Nanobody substitutions against a Eubacteriales flavodoxin-like protein

The target is a flavodoxin-like domain-containing protein from Eubacteriales, and the sequence used may be just one domain of it: MKTAFVFYSYTGKTRALAEKRAGKEQAELIEIKEKKRRSTVAAYVLGSLAARRQKRAEIEPVAADFADYDKIVVAVPLWAGFPAPAFNSILELLPRGAKVELIITSGSGNSTGSREKTMALAASKGVQIVSYEDVKTAE

The starting binder is this nanobody (VHH): QVQLVESGGALVQPGGSLRLSCAASGFTISDHLMRWYRQAPGKEREWVAGMFPGDGSTSYEDSVKGRFTISRDDARNTVYLQMNSLKPEDTAVYYCNVQINGNYWGQGTQVTVSS

This is the structural model for those sequences.
């Protein structure tokens, strides 16, 4: 089984989680980076607005071909109750029919307010979220 | 062409220290995710520590955090695992690993912690 563990991290908390989880599974770890790092203020104000509107982030090119993997895990932080904009960019990279295990990191450990919209967005891109986990972090 | 050669495994007493080395060839270690794993008898191989490409930020398995340190020497193309305050539970074969479009493994080096 070939597993891709794809993540976006702003403060490094999701990155630490991702390596630990991917290390245990011996998964290939793929970090998604925005082309331009947001300042703390931009993340709280503009990034949160973009997340609630489910907009994409501009991300660095990703060389991986996700059709080559049997299992795809995605980990991203929660911004103002929604997955960070990079999540919406990740969905655009995934092949139609992809099955995804989703991990949402947050200080509260609670993303239920956006879960339905997140599931719907993934489905609209042909992506099936087969597992959904909230993880509490200080991110 | 990718090669990883571990060395430094030994028999040590509980509370002792040991430094493992992983000499790499066929790639540049700072460009790729470098990891240490270990496998104790009758157990599955488990992740111990990792170092990200570029900035070299590190992560550790909870049971070794504060006792083990992963580091690298880019000039020698070598990754290290400094192991302090060793416990019998740390007894295992230790493997170096690199992620380059898939995983490559060294042969492993035996660490035994016993009085």
């Amino acid at each position: 089984m070939k597993t891709a563990f794809v993540f976006y991290s702003y403060t490094g908390k999701t990155r630490a989680l991702a390596e630990k989880r991917a290390g245990k599974e011996q998964a290939e770890l793929i970090e998604i980076k925005e082309k331009k790092r947001r300042s703390t203020v931009a993340a709280y104000v503009l990034g949160s607005l973009a997340a609630r509107r489910q907009k994409r982030a501009e991300i660095e090119p990703v060389a991986a071909d996700f059709a080559d993997y049997d299992k795809i895990v995605v980990a991203v932080p929660l911004w103002a109750g929604f997955p960070a904009p990079a999540f919406n960019s990740i969905l655009e990279l995934l092949p139609r029919g992809a099955k995804v295990e989703l991990i949402i990191t947050s200080g509260s450990g609670n993303s239920t307010g956006s879960r339905e919209k997140t599931m719907a967005l993934a489905a609209s891109k042909g992506v099936q979220i087969v597992s959904y986990e909230d993880v509490k972090t200080a991110e | 062409q990718v090669q990883l050669v571990e060395s430094g495994g030994a028999l040590v007493q509980p509370g002792g220290s040991l430094r493992l080395s992983c000499a790499a060839s066929g790639f540049t270690i700072s460009d790729h995710l470098m990891r240490w794993y270990r496998q104790a008898p009758g157990k599955e191989r488990e992740w111990v520590a990792g170092m990200f490409p570029g900035d070299g930020s590190t992560s550790y398995e909870d049971s070794v955090k504060g006792r083990f340190t992963i580091s690298r020497d880019d000039a020698r193309n070598t990754v290290y695992l400094q192991m302090n305050s060793l416990k019998p539970e740390d007894t295992a074969v230790y493997y170096c690993n690199v992620q380059i479009n898939g995983n490559y493994w060294g042969q492993g080096t035996q660490v035994t912690v016993s009085s």

The site combines a helical stretch of the target (R15, A16, E19, K20, G23), a loop (Q26, A27) and an adjoining strand (E28, L29, E31). Numbering is sequential along each chain and follows no antibody scheme. All structures and binding outcomes here are computed predictions, not measurements.

Trial 1. G50R puts a long, positive side chain on a CDR2 glycine that only grazes target E19. The substitution is predicted to be severely damaging. No reliable bound arrangement emerges, possibly because arginine has no room against the helix, however attractive the nearby glutamate looks.

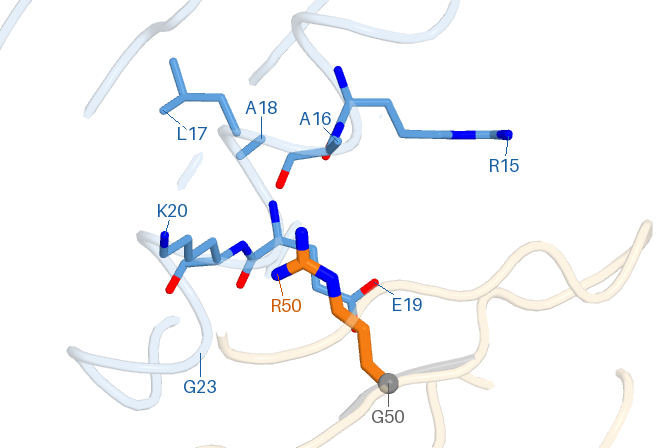
G50R overlaid on the earlier pose near target R15, E19 and K20, with the old side chain gray, the new one orange and target residues blue. In every panel, a dashed line is a polar contact in that particular model; the text follows the consensus of the predictions, so the two can differ.

Trial 2. G50S gives the same glycine, beside target E19, a small polar side chain. This variant is also predicted to bind far more weakly than the starting design. With both serine and arginine failing, the position probably needs glycine's small size or backbone freedom.

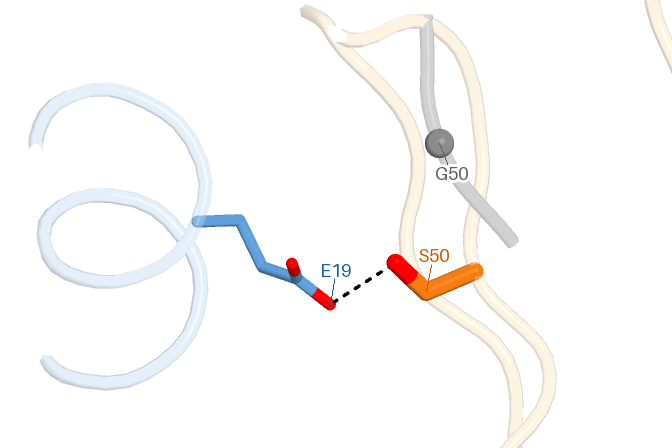
G50S beside target E19.

Trial 3. F52E replaces a CDR2 ring that rests against target F7, R15, E19 and L29. Much weaker binding is predicted, and the starting design stays the running best. The complex is too uncertain to read, but glutamate likely gives up nonpolar packing while bringing a negative charge close to target E19.

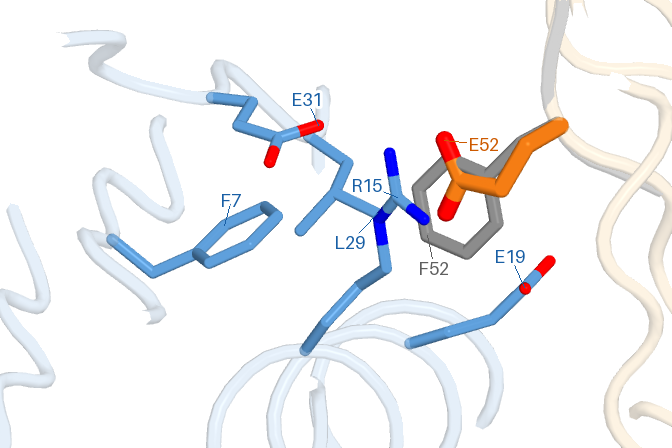
F52E overlaid on the earlier pose among target F7, R15, E19 and L29.

Trial 4. N103L, in CDR3, removes an asparagine that hydrogen-bonds to the backbone of target Q26. It is predicted to be highly advantageous and becomes part of the running best. Leucine now lies against target E28. Glutamate has a short hydrocarbon stem, and covering it may be worth more than a hydrogen bond that competes with water.

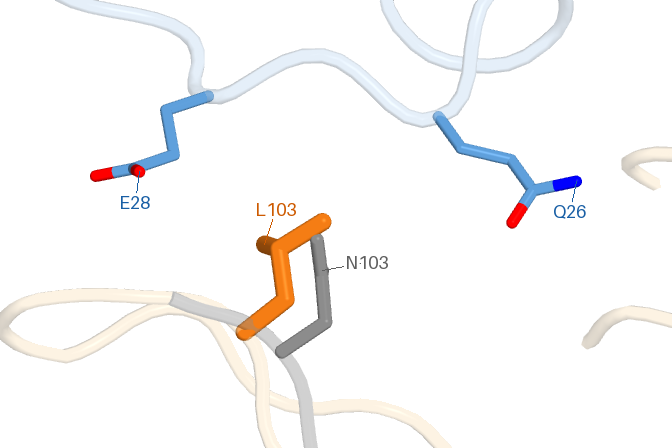
N103L with target Q26 and E28.

Trial 5. R35F/F52D/S57W/G102L spans all three CDRs. Binder R35 hydrogen-bonds to the backbone of target A27, F52 covers target R15, E19 and L29, S57 grazes target R15, and the G102 backbone bonds to target E28. Together the substitutions are predicted to be very damaging. No new contacts can be trusted. The acid at position 52 recalls trial 3, though any of the four could contribute.

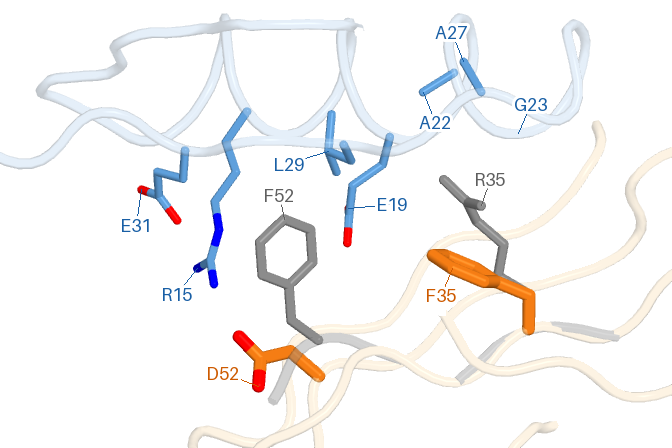
F52D and R35F overlaid on the earlier pose near target R15, E19, A27 and L29.

Trial 6. F52V/S57L/S59K/N101A alters the same ring, the S59 contact with target E19, and the light touches of S57 and N101 on target R15 and E28. The variant is predicted to bind far more weakly, with no dependable placement. Valine may be too short to stand in for the ring, but its effect is not isolated.

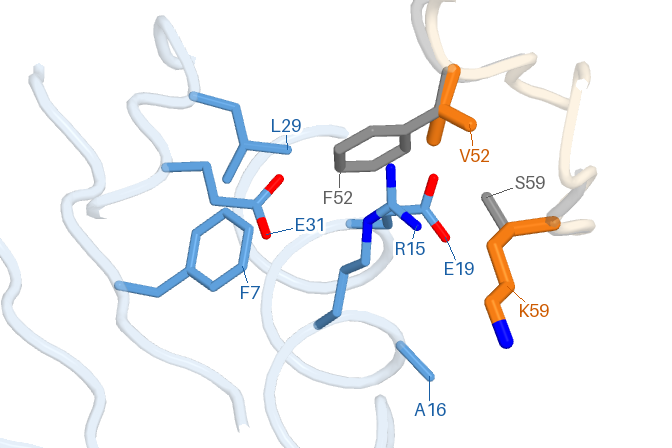
F52V and S59K overlaid on the earlier pose near target R15, A16, E19 and L29.

Trial 7. F52Y/S57D/S59N/L103R changes three CDR2 residues facing target R15 and E19, plus the leucine on target E28. The prediction is for much weaker binding. The nanobody finds no clear seat, perhaps because two nonpolar contacts become more polar at once.

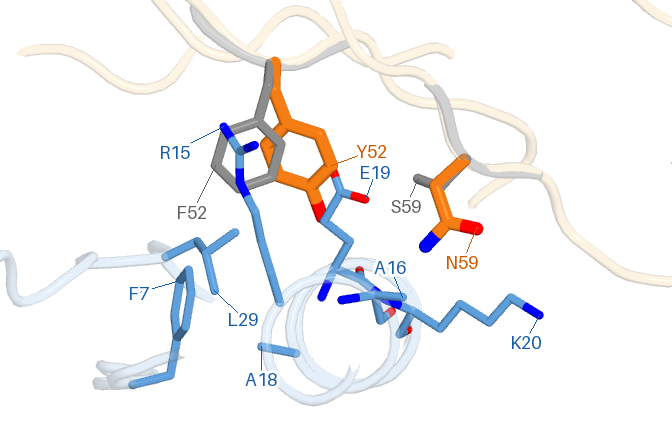
F52Y and S59N overlaid on the earlier pose near target R15, E19, K20 and L29.

Trial 8. L33F/R35V/S59G/G102S replaces residues that touch target L29, A27, E19 and E28, respectively. This set is predicted to be severely damaging and leaves no credible interface to inspect. Valine cannot supply arginine's side-chain hydrogen bond, which is one of several possible causes.

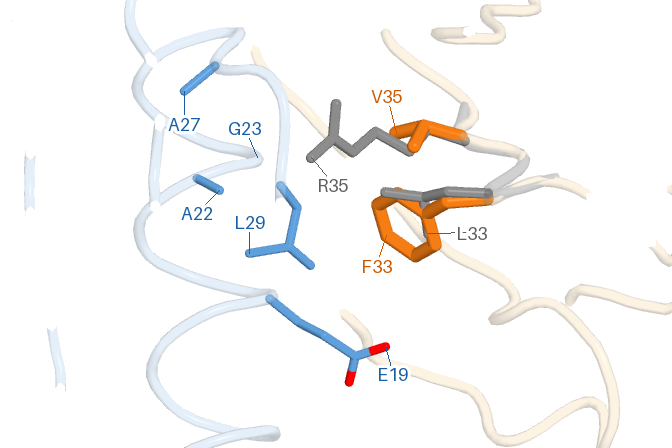
L33F and R35V overlaid on the earlier pose near target E19, A27 and L29.

Trial 9. R35T/S59Y/Q99F/G102N revisits three of those positions and adds Q99, which lies along target E28 and L29 and hydrogen-bonds to the latter's backbone. Binding is predicted to be far weaker. The new geometry is unresolved, but disturbing three hydrogen bonds to the target's loop and strand is a plausible cause.

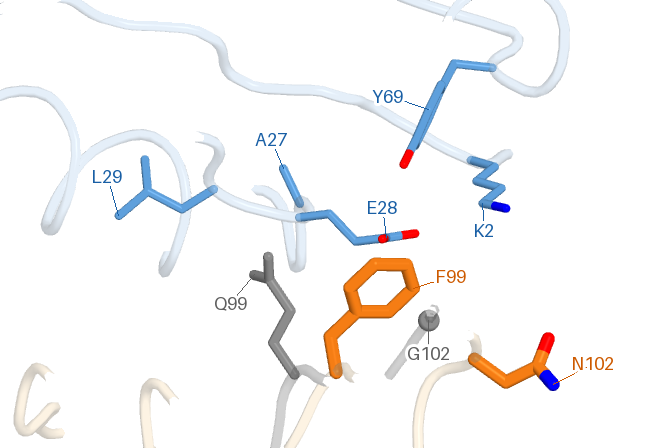
Q99F and G102N overlaid on the earlier pose near target A27, E28 and L29.

Trial 10. R35T alone shortens the CDR1 residue that reaches the backbone of target A27. It is predicted to be highly damaging, with no convincing complex. Threonine probably cannot span that distance. This substitution could be enough to account for trial 9, although that does not clear its companions there.

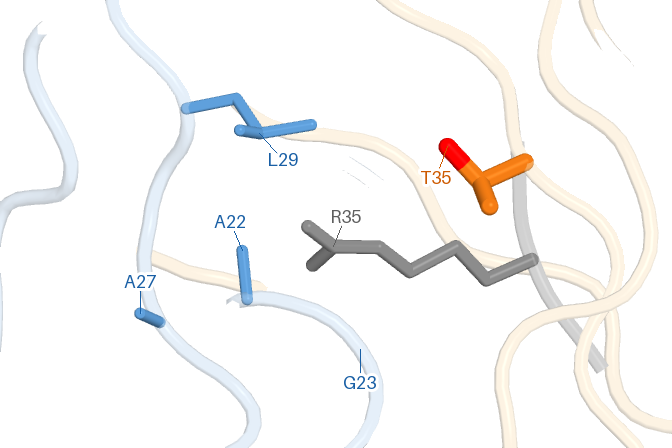
R35T with target A22, G23, A27 and L29.

Trial 11. L33Y/D55N/G102R/L103V changes the leucine on target L29, the aspartate salt-bridged to target R15, and two CDR3 residues contacting target E28. The combination is predicted to bind much more weakly. Without a trustworthy structure, crowding by the larger residues at binder positions 33 and 102 is only a guess.

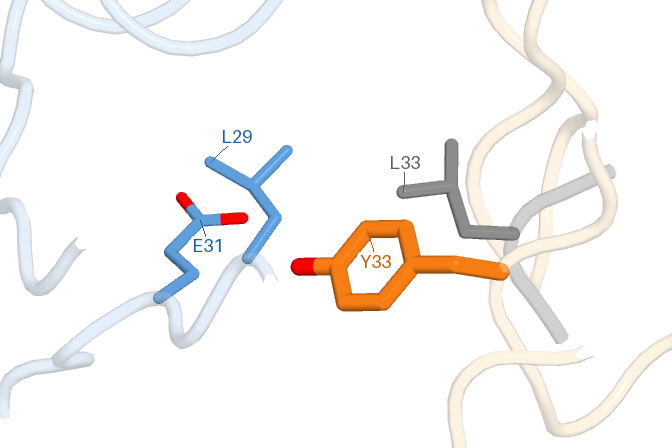
L33Y with target L29 and E31.

Trial 12. D55Y exchanges the CDR2 aspartate paired with target R15 for an aromatic residue. It is predicted to be tolerated, with binding about unchanged, so the running best keeps D55. Tyrosine makes no lasting target contact. The salt bridge therefore seems to contribute little, as is common for charge pairs exposed to water.

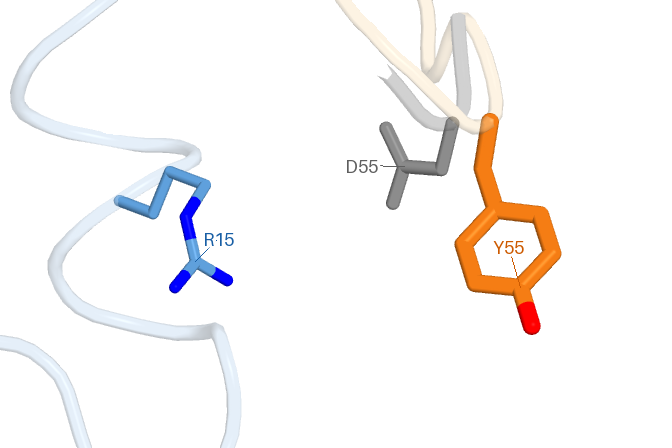
D55Y beside target R15.

Trial 13. R35Y/S57N/S59R/L103M replaces residues touching target A27, R15, E19 and E28, respectively. A large loss of binding is predicted, and the docking is uncertain. Removing binder R35 is a likely contributor given trial 10, though tyrosine is never tested there alone.

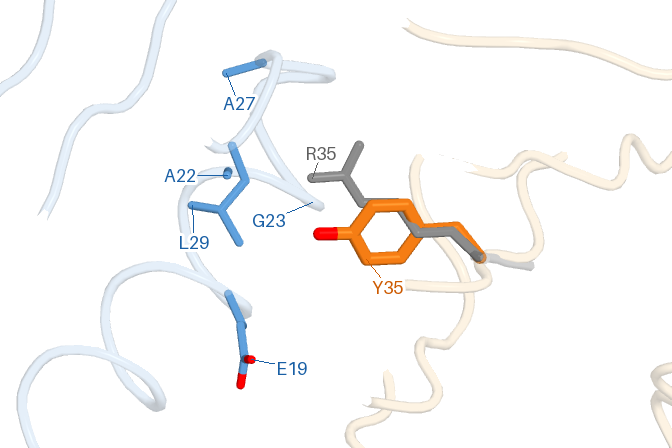
R35Y with target E19, G23, A27 and L29.

Trial 14. T58P introduces proline at a CDR2 position with no persistent target contact. The variant is predicted to bind more tightly, and T58P joins N103L in the running best. Proline makes no steady contact either, yet binder L33 now meets target E19, and the backbone of framework R45 hydrogen-bonds to target Q26. Stiffening CDR2 may help the nanobody settle onto the site.

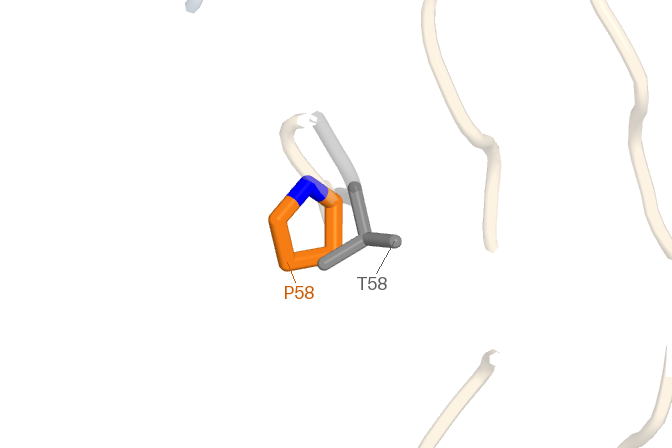
T58P, with no target residue close enough to draw.

Trial 15. P53I replaces another CDR2 proline, one that just brushes target R15. This is predicted to be damaging and is not kept. Isoleucine has no stable contact, and three interactions disappear elsewhere: binder L33 against target E19, a salt bridge from binder R35 to that glutamate, and the binder R45 bond to target Q26. P53 probably matters by shaping the loop.

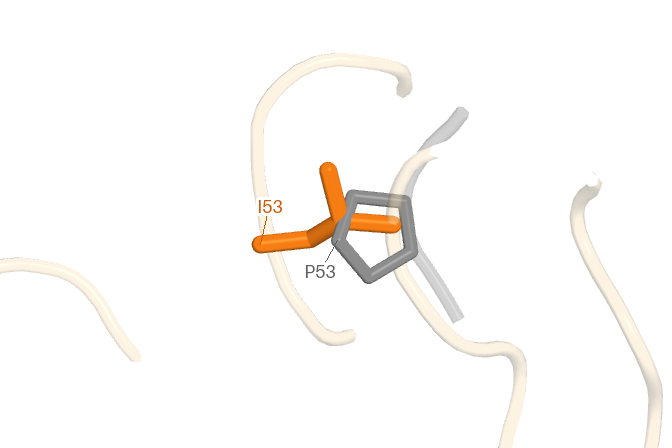
P53I, with no target residue close enough to draw.

Trial 16. S30E/G54D/S59I/N101K changes two residues without steady contacts, S30 and G54, and two that now only skim target E19 and E28, S59 and N101. The set is predicted to be advantageous, and all four substitutions enter the running best. Binder D54 forms salt bridges with target R15 and K33, despite the nearby negative charge of target E31. Binder I59 nestles against target A16, E19 and K20, where a methyl group and two hydrocarbon stems can suit a nonpolar side chain. Binder E30 has no steady contact, and K101 still only grazes target E28. Elsewhere, binder W47 gains a hydrogen bond to target E19 and L103 reaches target Q26, while the binder R45 bond is lost. D54 and I59 look like the main contributors, but neither is tested alone.

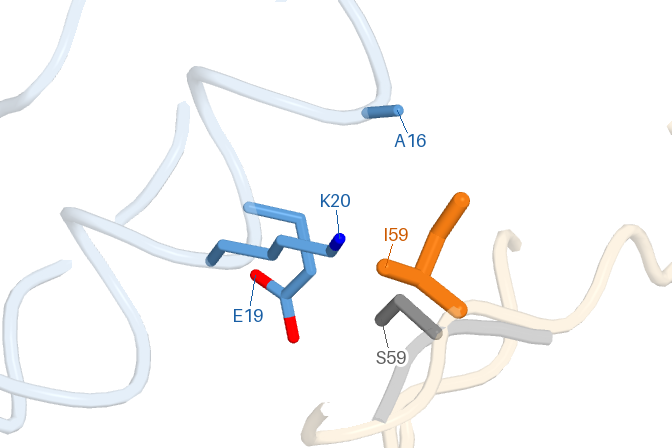
S59I with target A16, E19 and K20.

Trial 17. G102S adds a small side chain to the CDR3 glycine whose backbone hydrogen-bonds to target E28. The variant is predicted to bind far more weakly and is dropped. No well-defined complex remains. Serine has the same backbone groups, so the problem is probably space or a loop shape that needs glycine. That would also fit the losing combinations with leucine, serine, asparagine or arginine here.

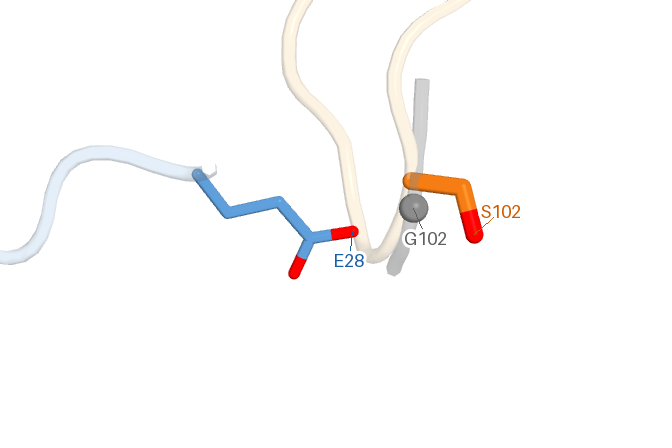
G102S beside target E28.

The best design overall carries S30E/G54D/T58P/S59I/N101K/N103L and is predicted to bind far more tightly than the start: QVQLVESGGALVQPGGSLRLSCAASGFTIEDHLMRWYRQAPGKEREWVAGMFPDDGSPIYEDSVKGRFTISRDDARNTVYLQMNSLKPEDTAVYYCNVQIKGLYWGQGTQVTVSS

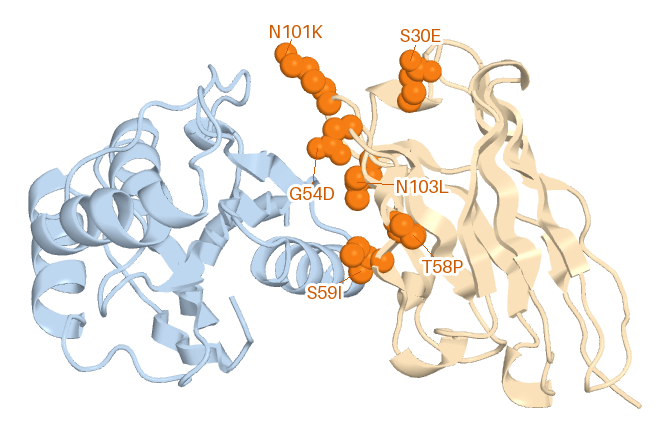
The final complex, with the target pale blue, the binder pale orange and side chains that differ from the start as orange spheres.

Against this target, the predictions favor nonpolar side chains laid over a largely charged surface. Binder F52 and L33 cover target E19 and L29, I59 lies on the helix, and L103 covers target Q26 and E28. They also favor a long hydrogen-bond donor, arginine, at binder position 35, where it reaches the backbone of target A27 and pairs with target E19. Binder Q99 bonds to the target strand, though its importance is never isolated. Framework Y37, W47, D62 and W105 complete the modelled interface and remain untested.

In the binder's loops, the predictions favor glycine at 50 and 102 and proline at 53 and 58. An acid at 54 fits beside target R15 and K33, while the one at 55 appears replaceable. The changes to avoid are those predicted to be damaging on their own: adding even a small side chain at 50 or 102, making F52 acidic, shortening R35 to threonine, and exchanging P53 for isoleucine.